Student: The target is competence/damage-inducible protein CinA from the Terrabacteria group, possibly just one domain: MKNNKSLSAVESFTGGLFASEIVSVPGASQYFLGALVSYSNAIKQKLGISTHNGVINKEVALAMAKAGNEFFGSDICVSFTGNAGPGVMDDKPAGLVYIAINDEVYELNLIGGRNSVRQEAVTFAIKKLKDMGILE

The starting nanobody is: EVQLVESGGGQVETGGSLRLSCQASGSVSEIVNMAWFRQRPGKEREFVATIYIESGSTTYGSSVKGRFTISRDNAKSTVYLQMNSLKPEDTAVYYCYASTEDGQSWGQGTQVTVSS

Folding the sequences together gives this model.
């Protein structure tokens, strides 16, 4: 980690894959506080996240990142929400995902199957964190 | 891989009806669901209707519910969109969509124009 800021995550379709990639690198305990997998709408609601307009949108991604920073006391939280597929979910095609890093939201239209979408979302987030100088 | 070809688009007067067809080819046994999306001029692509192949379950976008019906013909790997009570705001390019475990496929689109 390139600074002394702490990191957390709130995941959905990625199912803990972001956290797994972070902890696979020795030294992660020095900055990574933890992650929540808010997979169901009920769990998102317990975190104070409104789901009545669906969960595949930038507002939910931002709310998840805010909830993560509050829950963990972290400086930076990465959130993941979207439709990994197959099929249409919440009127959204497979591959449409939203990733938030604090107040920054990225809308991606990822190609490929369910696990490819999950992996590409995590890869994007890690690269973005490196480009922002948060990870090395 | 799945290929999709739409047909049935055209021009129709307000209040009229039109039926779109989408024929799937290739790995059609892997299809989980088929759907229609549309893109109105200057707008983002939006959901119209979907049908899940195994269950036959359907859902519709709020702007078309009650006017449009999605159906399929399993023997021909074909999905239809029956569009009734058409309005000028239904003018759009309509895209067929199919989803499998390995990804998704889109057709090239068919133009529907509803005149006043």

Tutor: Every structure and binding outcome here is a prediction, with no measurement behind it.

Student: Numbering each chain sequentially, take p.Asn33Ala/p.Glu101Arg/p.Asp102Glu. The binder's CDR1 Asn33 rests on target Gly87; in CDR3, Glu101 grazes target Pro86, Gly113 and Arg114, and Asp102 hydrogen-bonds to target Gly113, backbone to backbone. Is this mutant at least as good as the start?

Tutor: No, it is predicted to fall far short, with no reliable pose. Arginine might repel target Arg114, but the substitutions can't be separated.

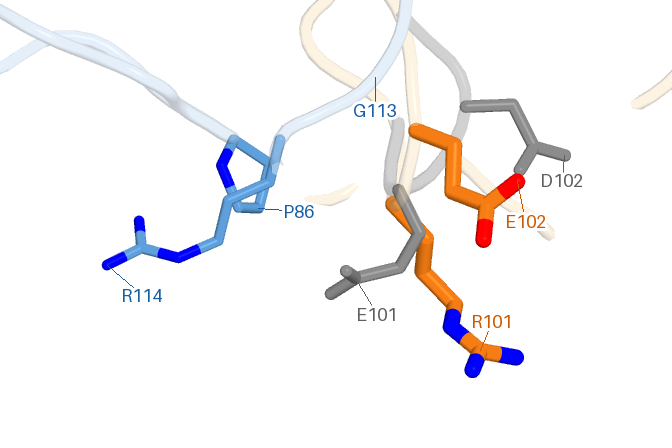
Binder p.Glu101Arg/p.Asp102Glu on the starting pose near Pro86, Gly113 and Arg114, with old side chains gray, new ones orange and target residues blue. Here and below, any dashes link polar atoms that lie close in one sampled model; a bond that most other predictions lack is treated as absent in the text.

Student: What happens with p.Tyr52His/p.Asp102Gly/p.Gly103Leu? CDR2's Tyr52 hydrogen-bonds to target Val88's backbone, while Asp102 and, faintly, Gly103 meet target Gly113.

Tutor: Predicted binding drops sharply, and no clear pose emerges. Histidine may be too short to replace tyrosine, or the moved glycine may reshape CDR3.

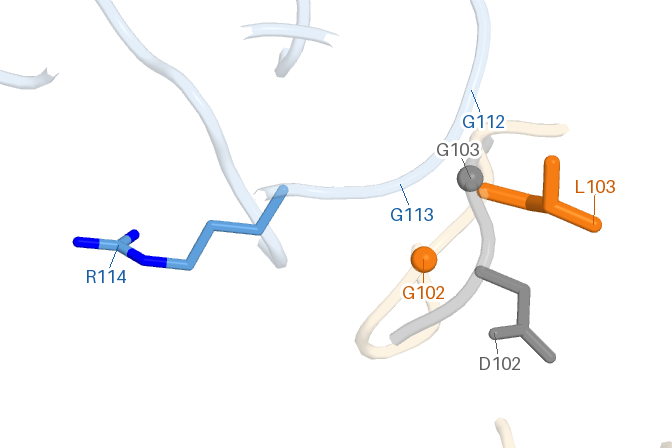
Binder p.Asp102Gly/p.Gly103Leu on the starting pose, near target Gly112, Gly113 and Arg114.

Student: Does p.Asn33Phe alone, at the contact with target Gly87, raise binding?

Tutor: It doesn't; predicted binding is far lower and the placement uncertain. A ring probably needs more room than this target loop leaves.

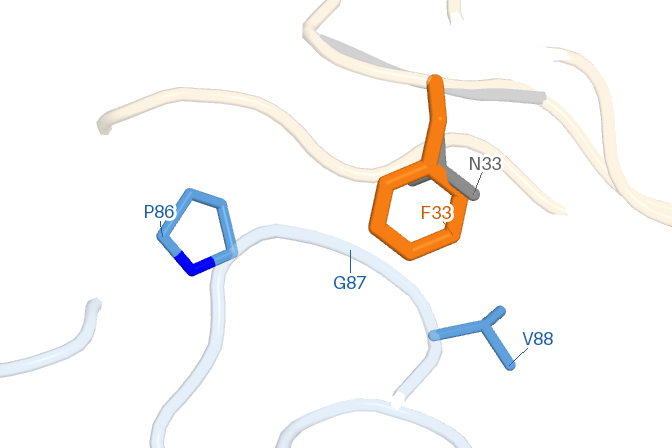
Binder p.Asn33Phe on the starting pose, beside target Pro86, Gly87 and Val88.

Student: p.Asn33Glu/p.Glu101Phe/p.Asp102Leu alters the residues facing target Gly87, Arg114 and Gly113. Does it hold its own?

Tutor: No, it is computed to be much weaker, without a dependable pose. Burying a charge at binder position 33 could be costly, though that is not isolated.

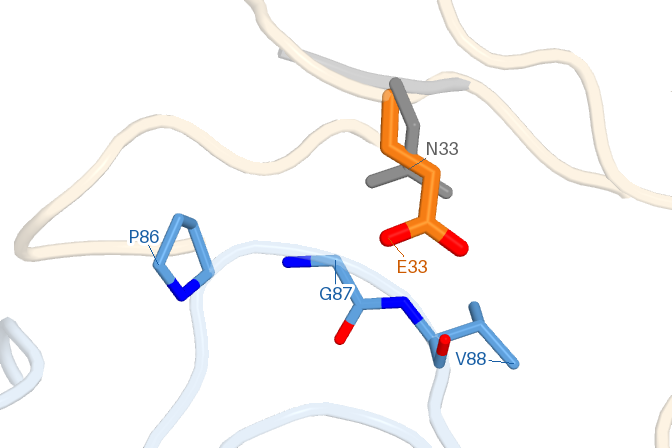
Binder p.Asn33Glu on the starting pose, facing target Pro86, Gly87 and Val88.

Student: What about p.Val32Tyr/p.Tyr52Glu/p.Tyr97Lys? Val32 lies against target Pro86, and Tyr52 bonds to target Val88. CDR3's Tyr97 contacts target Val88 and Pro93 and hydrogen-bonds to target Ala94's backbone.

Tutor: Binding likely plunges, and the pose is unresolved. Charges presumably make poor replacements for two rings on a largely nonpolar loop.

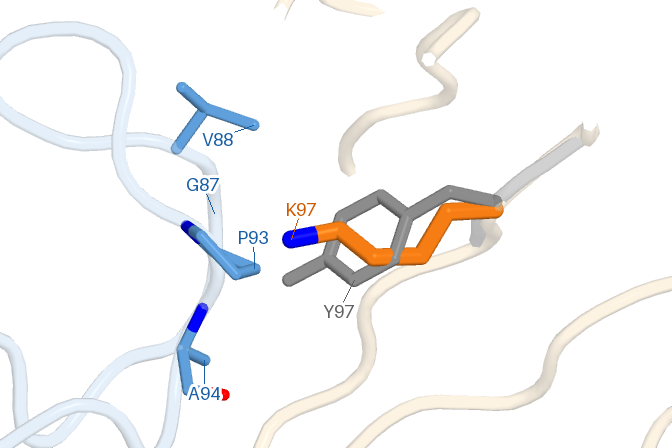
Binder p.Tyr97Lys on the starting pose, near target Val88, Pro93 and Ala94.

Student: Say whether p.Asn33Val, again opposite target Gly87, raises binding.

Tutor: It does, in the prediction, and becomes the best design so far. Val33 only brushes target residues 86 to 88, but binder Tyr52 now leans on target Gly87, and binder Ser99 moves its hydrogen bond from that glycine's backbone to Pro86's. Binder Tyr97 loses contact with target Val88. A compact nonpolar residue may let the loop settle better.

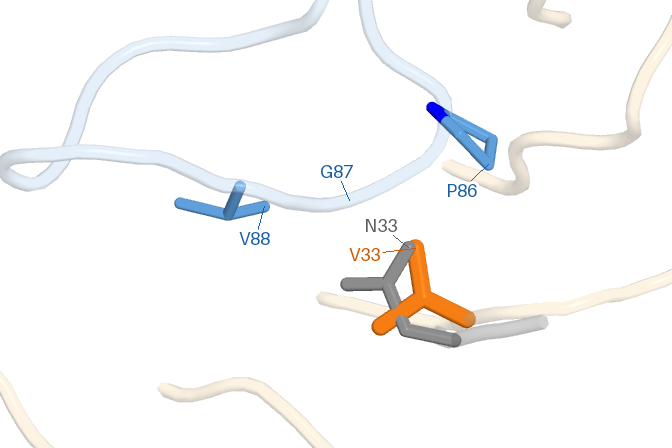
Binder p.Asn33Val beside target Pro86, Gly87 and Val88.

Student: Keeping Val33, add p.Thr50Ala/p.Asp102Glu/p.Gln104Arg. CDR2's Thr50 skims target Val88, and Asp102 pairs with target Gly113. CDR3's Gln104 rests on target Ala94 and hydrogen-bonds to its backbone and Leu110's. Does this clear the bar?

Tutor: Yes, it is predicted to surpass it, so all three carry forward. Ala50 makes no lasting contact, Glu102 keeps the backbone pairing, and Arg104 retains glutamine's contacts while adding a bond to target Gly112's backbone. Arginine's reach and multiple donors may help, but the credit is shared.

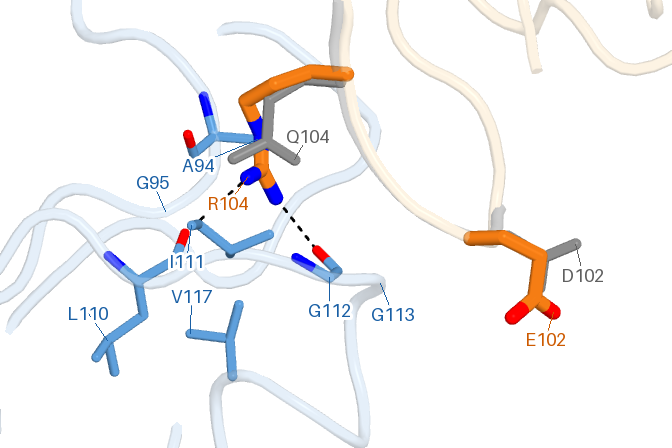
Binder p.Asp102Glu/p.Gln104Arg with target Ala94, Leu110, Gly112 and Gly113.

Student: What does p.Val32Tyr/p.Tyr52Met/p.Glu101Met do? Val32 and, lightly, Glu101 touch target Pro86; Tyr52 holds target Gly87 and Val88.

Tutor: Binding likely falls steeply, with no trustworthy pose. Methionine lacks tyrosine's hydroxyl, and Tyr32 might crowd the target proline.

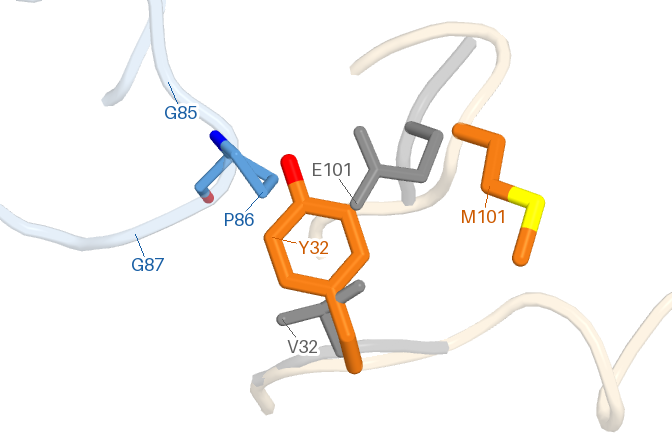
Binder p.Val32Tyr/p.Glu101Met on the earlier pose, near target Gly85, Pro86 and Gly87.

Student: Gly103 grazes target Gly112 and Gly113. Does p.Gly103Ala raise binding?

Tutor: It doesn't; it lowers predicted binding. Ala103 also brushes target Ile111, and binder Phe37 gains target Lys92, while binder Arg104 trades its bond to target Leu110 for one to Ala84's backbone. Even a methyl group may nudge CDR3 out of position.

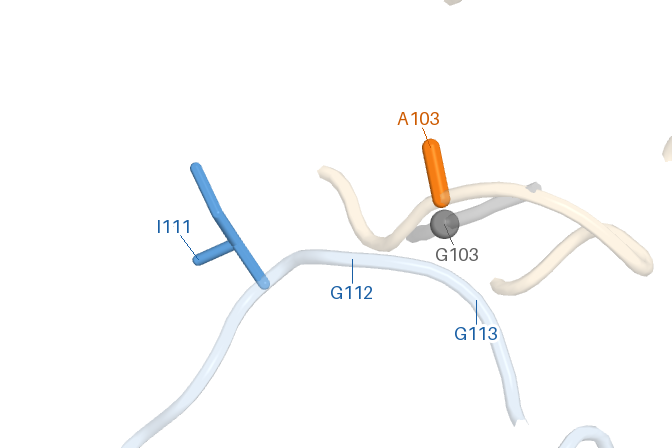
Binder p.Gly103Ala beside target Ile111, Gly112 and Gly113.

Student: Tyr97 now rests on target Pro93 and bonds to Ala94's backbone. Does p.Tyr97His match the best design so far?

Tutor: No, it is modelled as far weaker and has no settled pose. The smaller, more polar ring probably cannot span the same space.

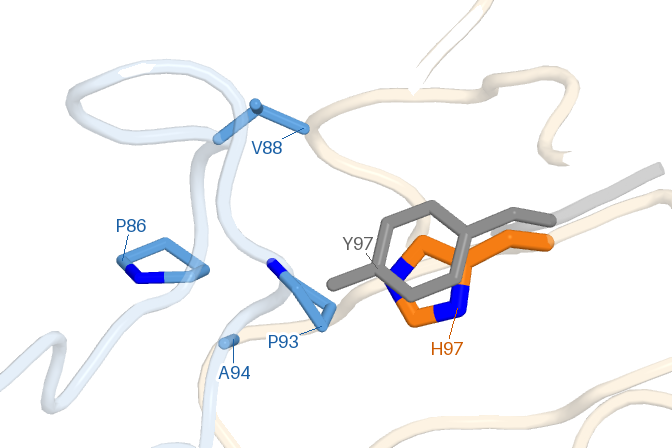
Binder p.Tyr97His on the earlier pose, near target Val88, Pro93 and Ala94.

Student: And what happens with p.Tyr97Phe, at that same contact with target Pro93 and Ala94?

Tutor: Binding likely drops a long way. The nanobody docks differently, with Phe97 against target Ile111. Removing the hydroxyl apparently costs an anchor without adding any packing in its place.

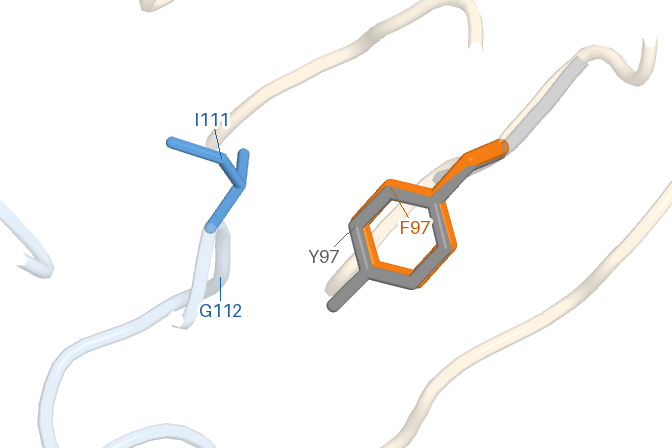
Binder p.Tyr97Phe near target Ile111 and Gly112, with the earlier binder overlaid on the mutant's pose.

Student: Does p.Tyr52Gly/p.Ser99Gly/p.Glu101Asp raise binding? Tyr52 holds target Gly87 and Val88, Ser99 bonds to target Pro86, and Glu101 hardly touches anything.

Tutor: It doesn't; computed binding is much lower. Gly52 loses contact, Gly99 only skims target Pro86, and Asp101 stays peripheral. Binder Tyr97 gains a bond to that proline's backbone, but this seemingly cannot replace two lost side chains.

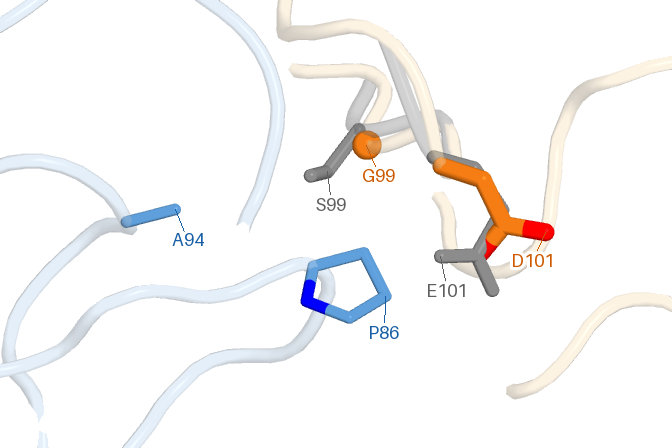
Binder p.Ser99Gly/p.Glu101Asp near target Pro86 and Ala94.

Student: Take p.Tyr97Trp/p.Glu102Asn/p.Arg104Ile. Tyr97 meets target Pro93 and Ala94, Glu102 pairs with target Gly113, and Arg104 bonds to target Ala94, Leu110 and Gly112. Does it clear the bar?

Tutor: Yes, it is predicted to do better, and all three are kept. Trp97 covers target Val88, Pro93 and Ala94, and Asn102 preserves the pairing. Ile104 both packs against target Ile111 and pairs with its backbone. Broader nonpolar contact plausibly outweighs the lost hydrogen bonds, though no substitution can claim the gain alone.

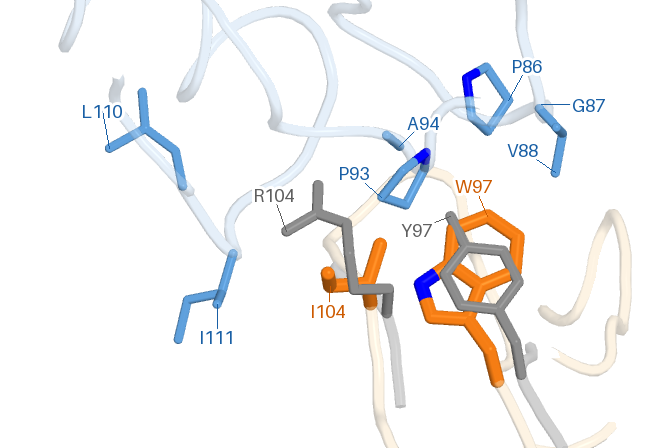
Binder p.Tyr97Trp/p.Arg104Ile with target Val88, Pro93, Ala94 and Ile111.

Student: What happens with p.Ala35Gly/p.Glu101Tyr/p.Gly103Ile? CDR1's Ala35 grazes target Val88, and the other two lightly touch the region around target Gly113.

Tutor: Binding likely goes down, and the pose changes. Tyr101 lies against target Tyr106, Phe124 and Lys128, hydrogen-bonding to that lysine and to Glu107's backbone. Gly35 and Ile103 make no stable contact. The bulkier CDR3 may no longer suit the original site.

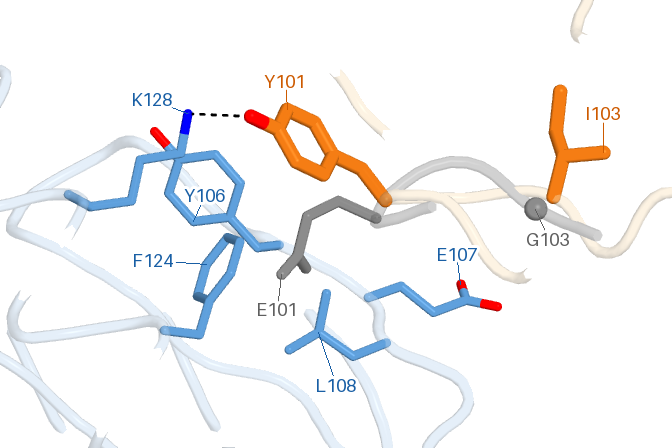
Binder p.Glu101Tyr/p.Gly103Ile near target Tyr106, Glu107, Phe124 and Lys128, with the earlier binder overlaid on the mutant's pose.

Student: Say whether p.Val33Leu/p.Tyr52Leu/p.Asn102Asp raises binding. Val33 brushes target Pro86 and Gly87, Tyr52 holds target Gly87 and Val88, and Asn102 pairs with target Gly113.

Tutor: It doesn't; predicted binding falls heavily, leaving no convincing pose. Leucine may be too big at binder position 33, and at 52 it offers no side-chain hydrogen bond.

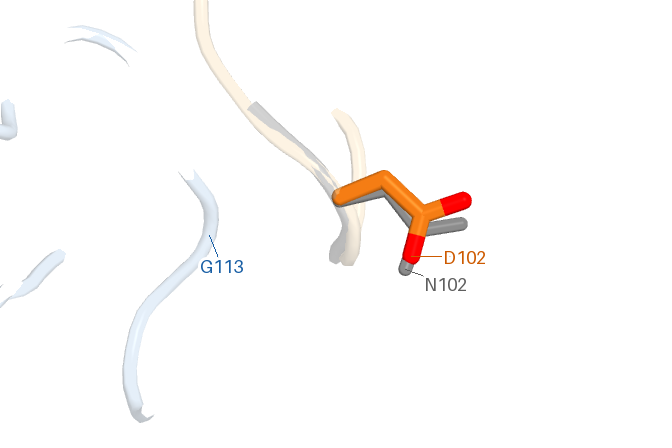
Binder p.Asn102Asp on the earlier pose, beside target Gly113.

Student: Does p.Glu30Ser/p.Tyr52Asn/p.Ile104Gln reach the best design so far? CDR1's Glu30 has no regular contact, Tyr52 holds target Gly87 and Val88, and Ile104 lies along target Ile111.

Tutor: No, it is predicted to fall short. Gln104 keeps the Ile111 contacts and adds target Ala94 and a bond to Gly112's backbone. Binder Val33 and Phe37 pick up target Gly87 and Val88, respectively, but Ser30 and Asn52 stay unengaged. Losing the tyrosine is a plausible cause.

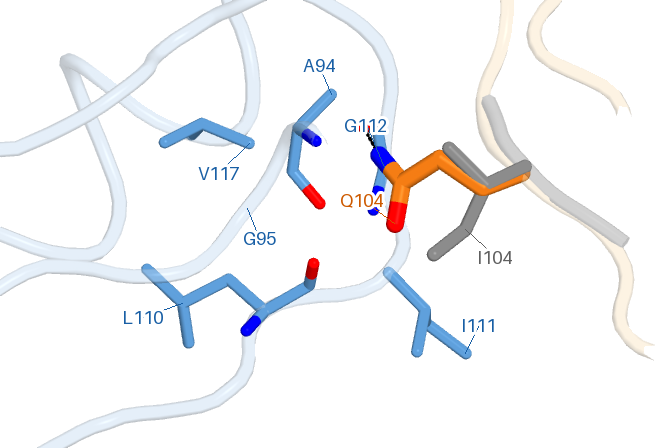
Binder p.Ile104Gln with target Ala94, Ile111 and Gly112.

Student: What does p.Asn102Asp do by itself, at the pairing with target Gly113?

Tutor: Binding likely declines. The backbone bond survives, so contacts don't explain the loss; the added charge may be unfavorable here.

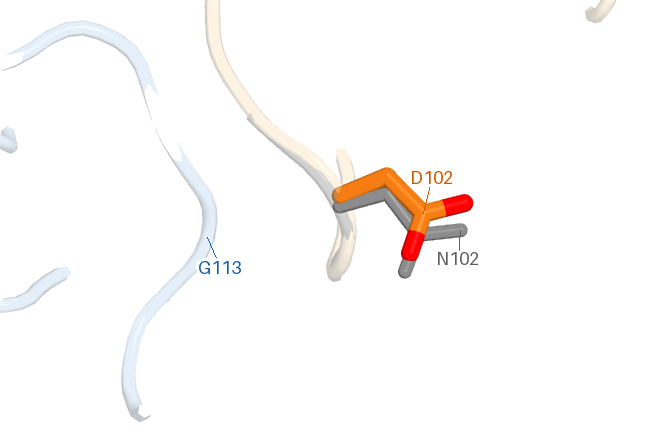
Binder p.Asn102Asp opposite target Gly113.

Student: Does p.Asn102Tyr, at that same Gly113 pairing, raise binding?

Tutor: It doesn't; predicted binding is about level, so Asn102 stays. Tyr102 makes the same bond, which suggests that a neutral side chain can vary considerably in size here.

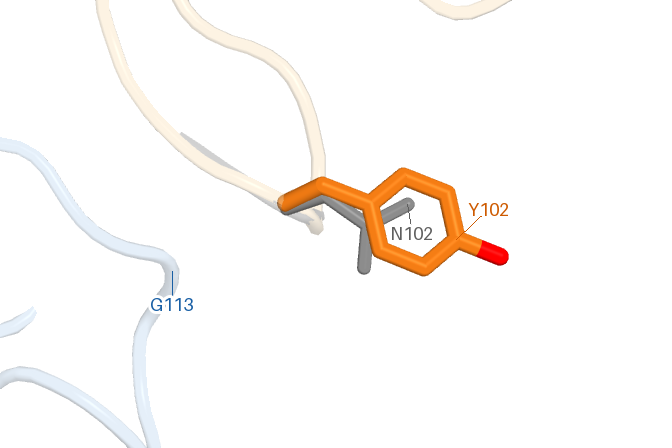
Binder p.Asn102Tyr opposite target Gly113.

Student: Which design is best overall, and what does this target want?

Tutor: It is p.Asn33Val/p.Thr50Ala/p.Tyr97Trp/p.Asp102Asn/p.Gln104Ile, predicted to bind far better than the start, with a confidently modelled interface: EVQLVESGGGQVETGGSLRLSCQASGSVSEIVVMAWFRQRPGKEREFVAAIYIESGSTTYGSSVKGRFTISRDNAKSTVYLQMNSLKPEDTAVYYCWASTENGISWGQGTQVTVSS

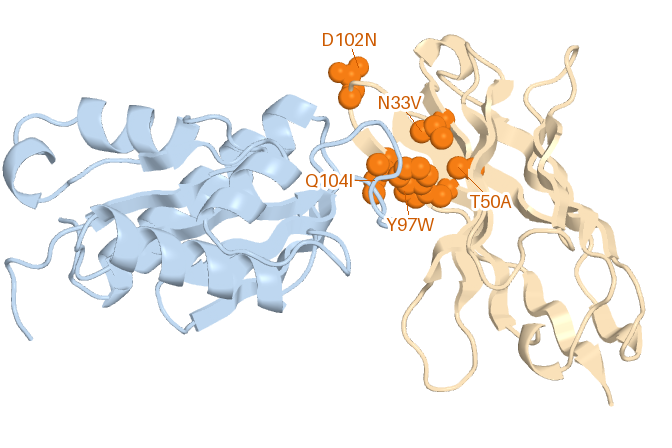
The final complex, with the target pale blue, the binder pale orange and side chains differing from the start as orange spheres.

Tutor: The predictions favor a binder that covers two target loops and hydrogen-bonds to their backbones. On the first, target Pro86 to Ala94, they favor aromatic packing from binder Trp97 and framework Phe37, Phe47 and Trp106, with Val32 against target Pro86. Binder Tyr52 and Ser99 supply hydrogen bonds. Every mutant replacing Tyr52 fares worse, although each carries other substitutions too.

On the second, target Ile111 to Gly113, they favor backbone pairing through binder positions 102 and 104, with a neutral residue at 102 and, alongside Trp97, isoleucine at 104.

They also favor compact valine at binder position 33 and glycine at 103. They disfavor bulk at either, smaller rings at 97, and aspartate in place of Asn102.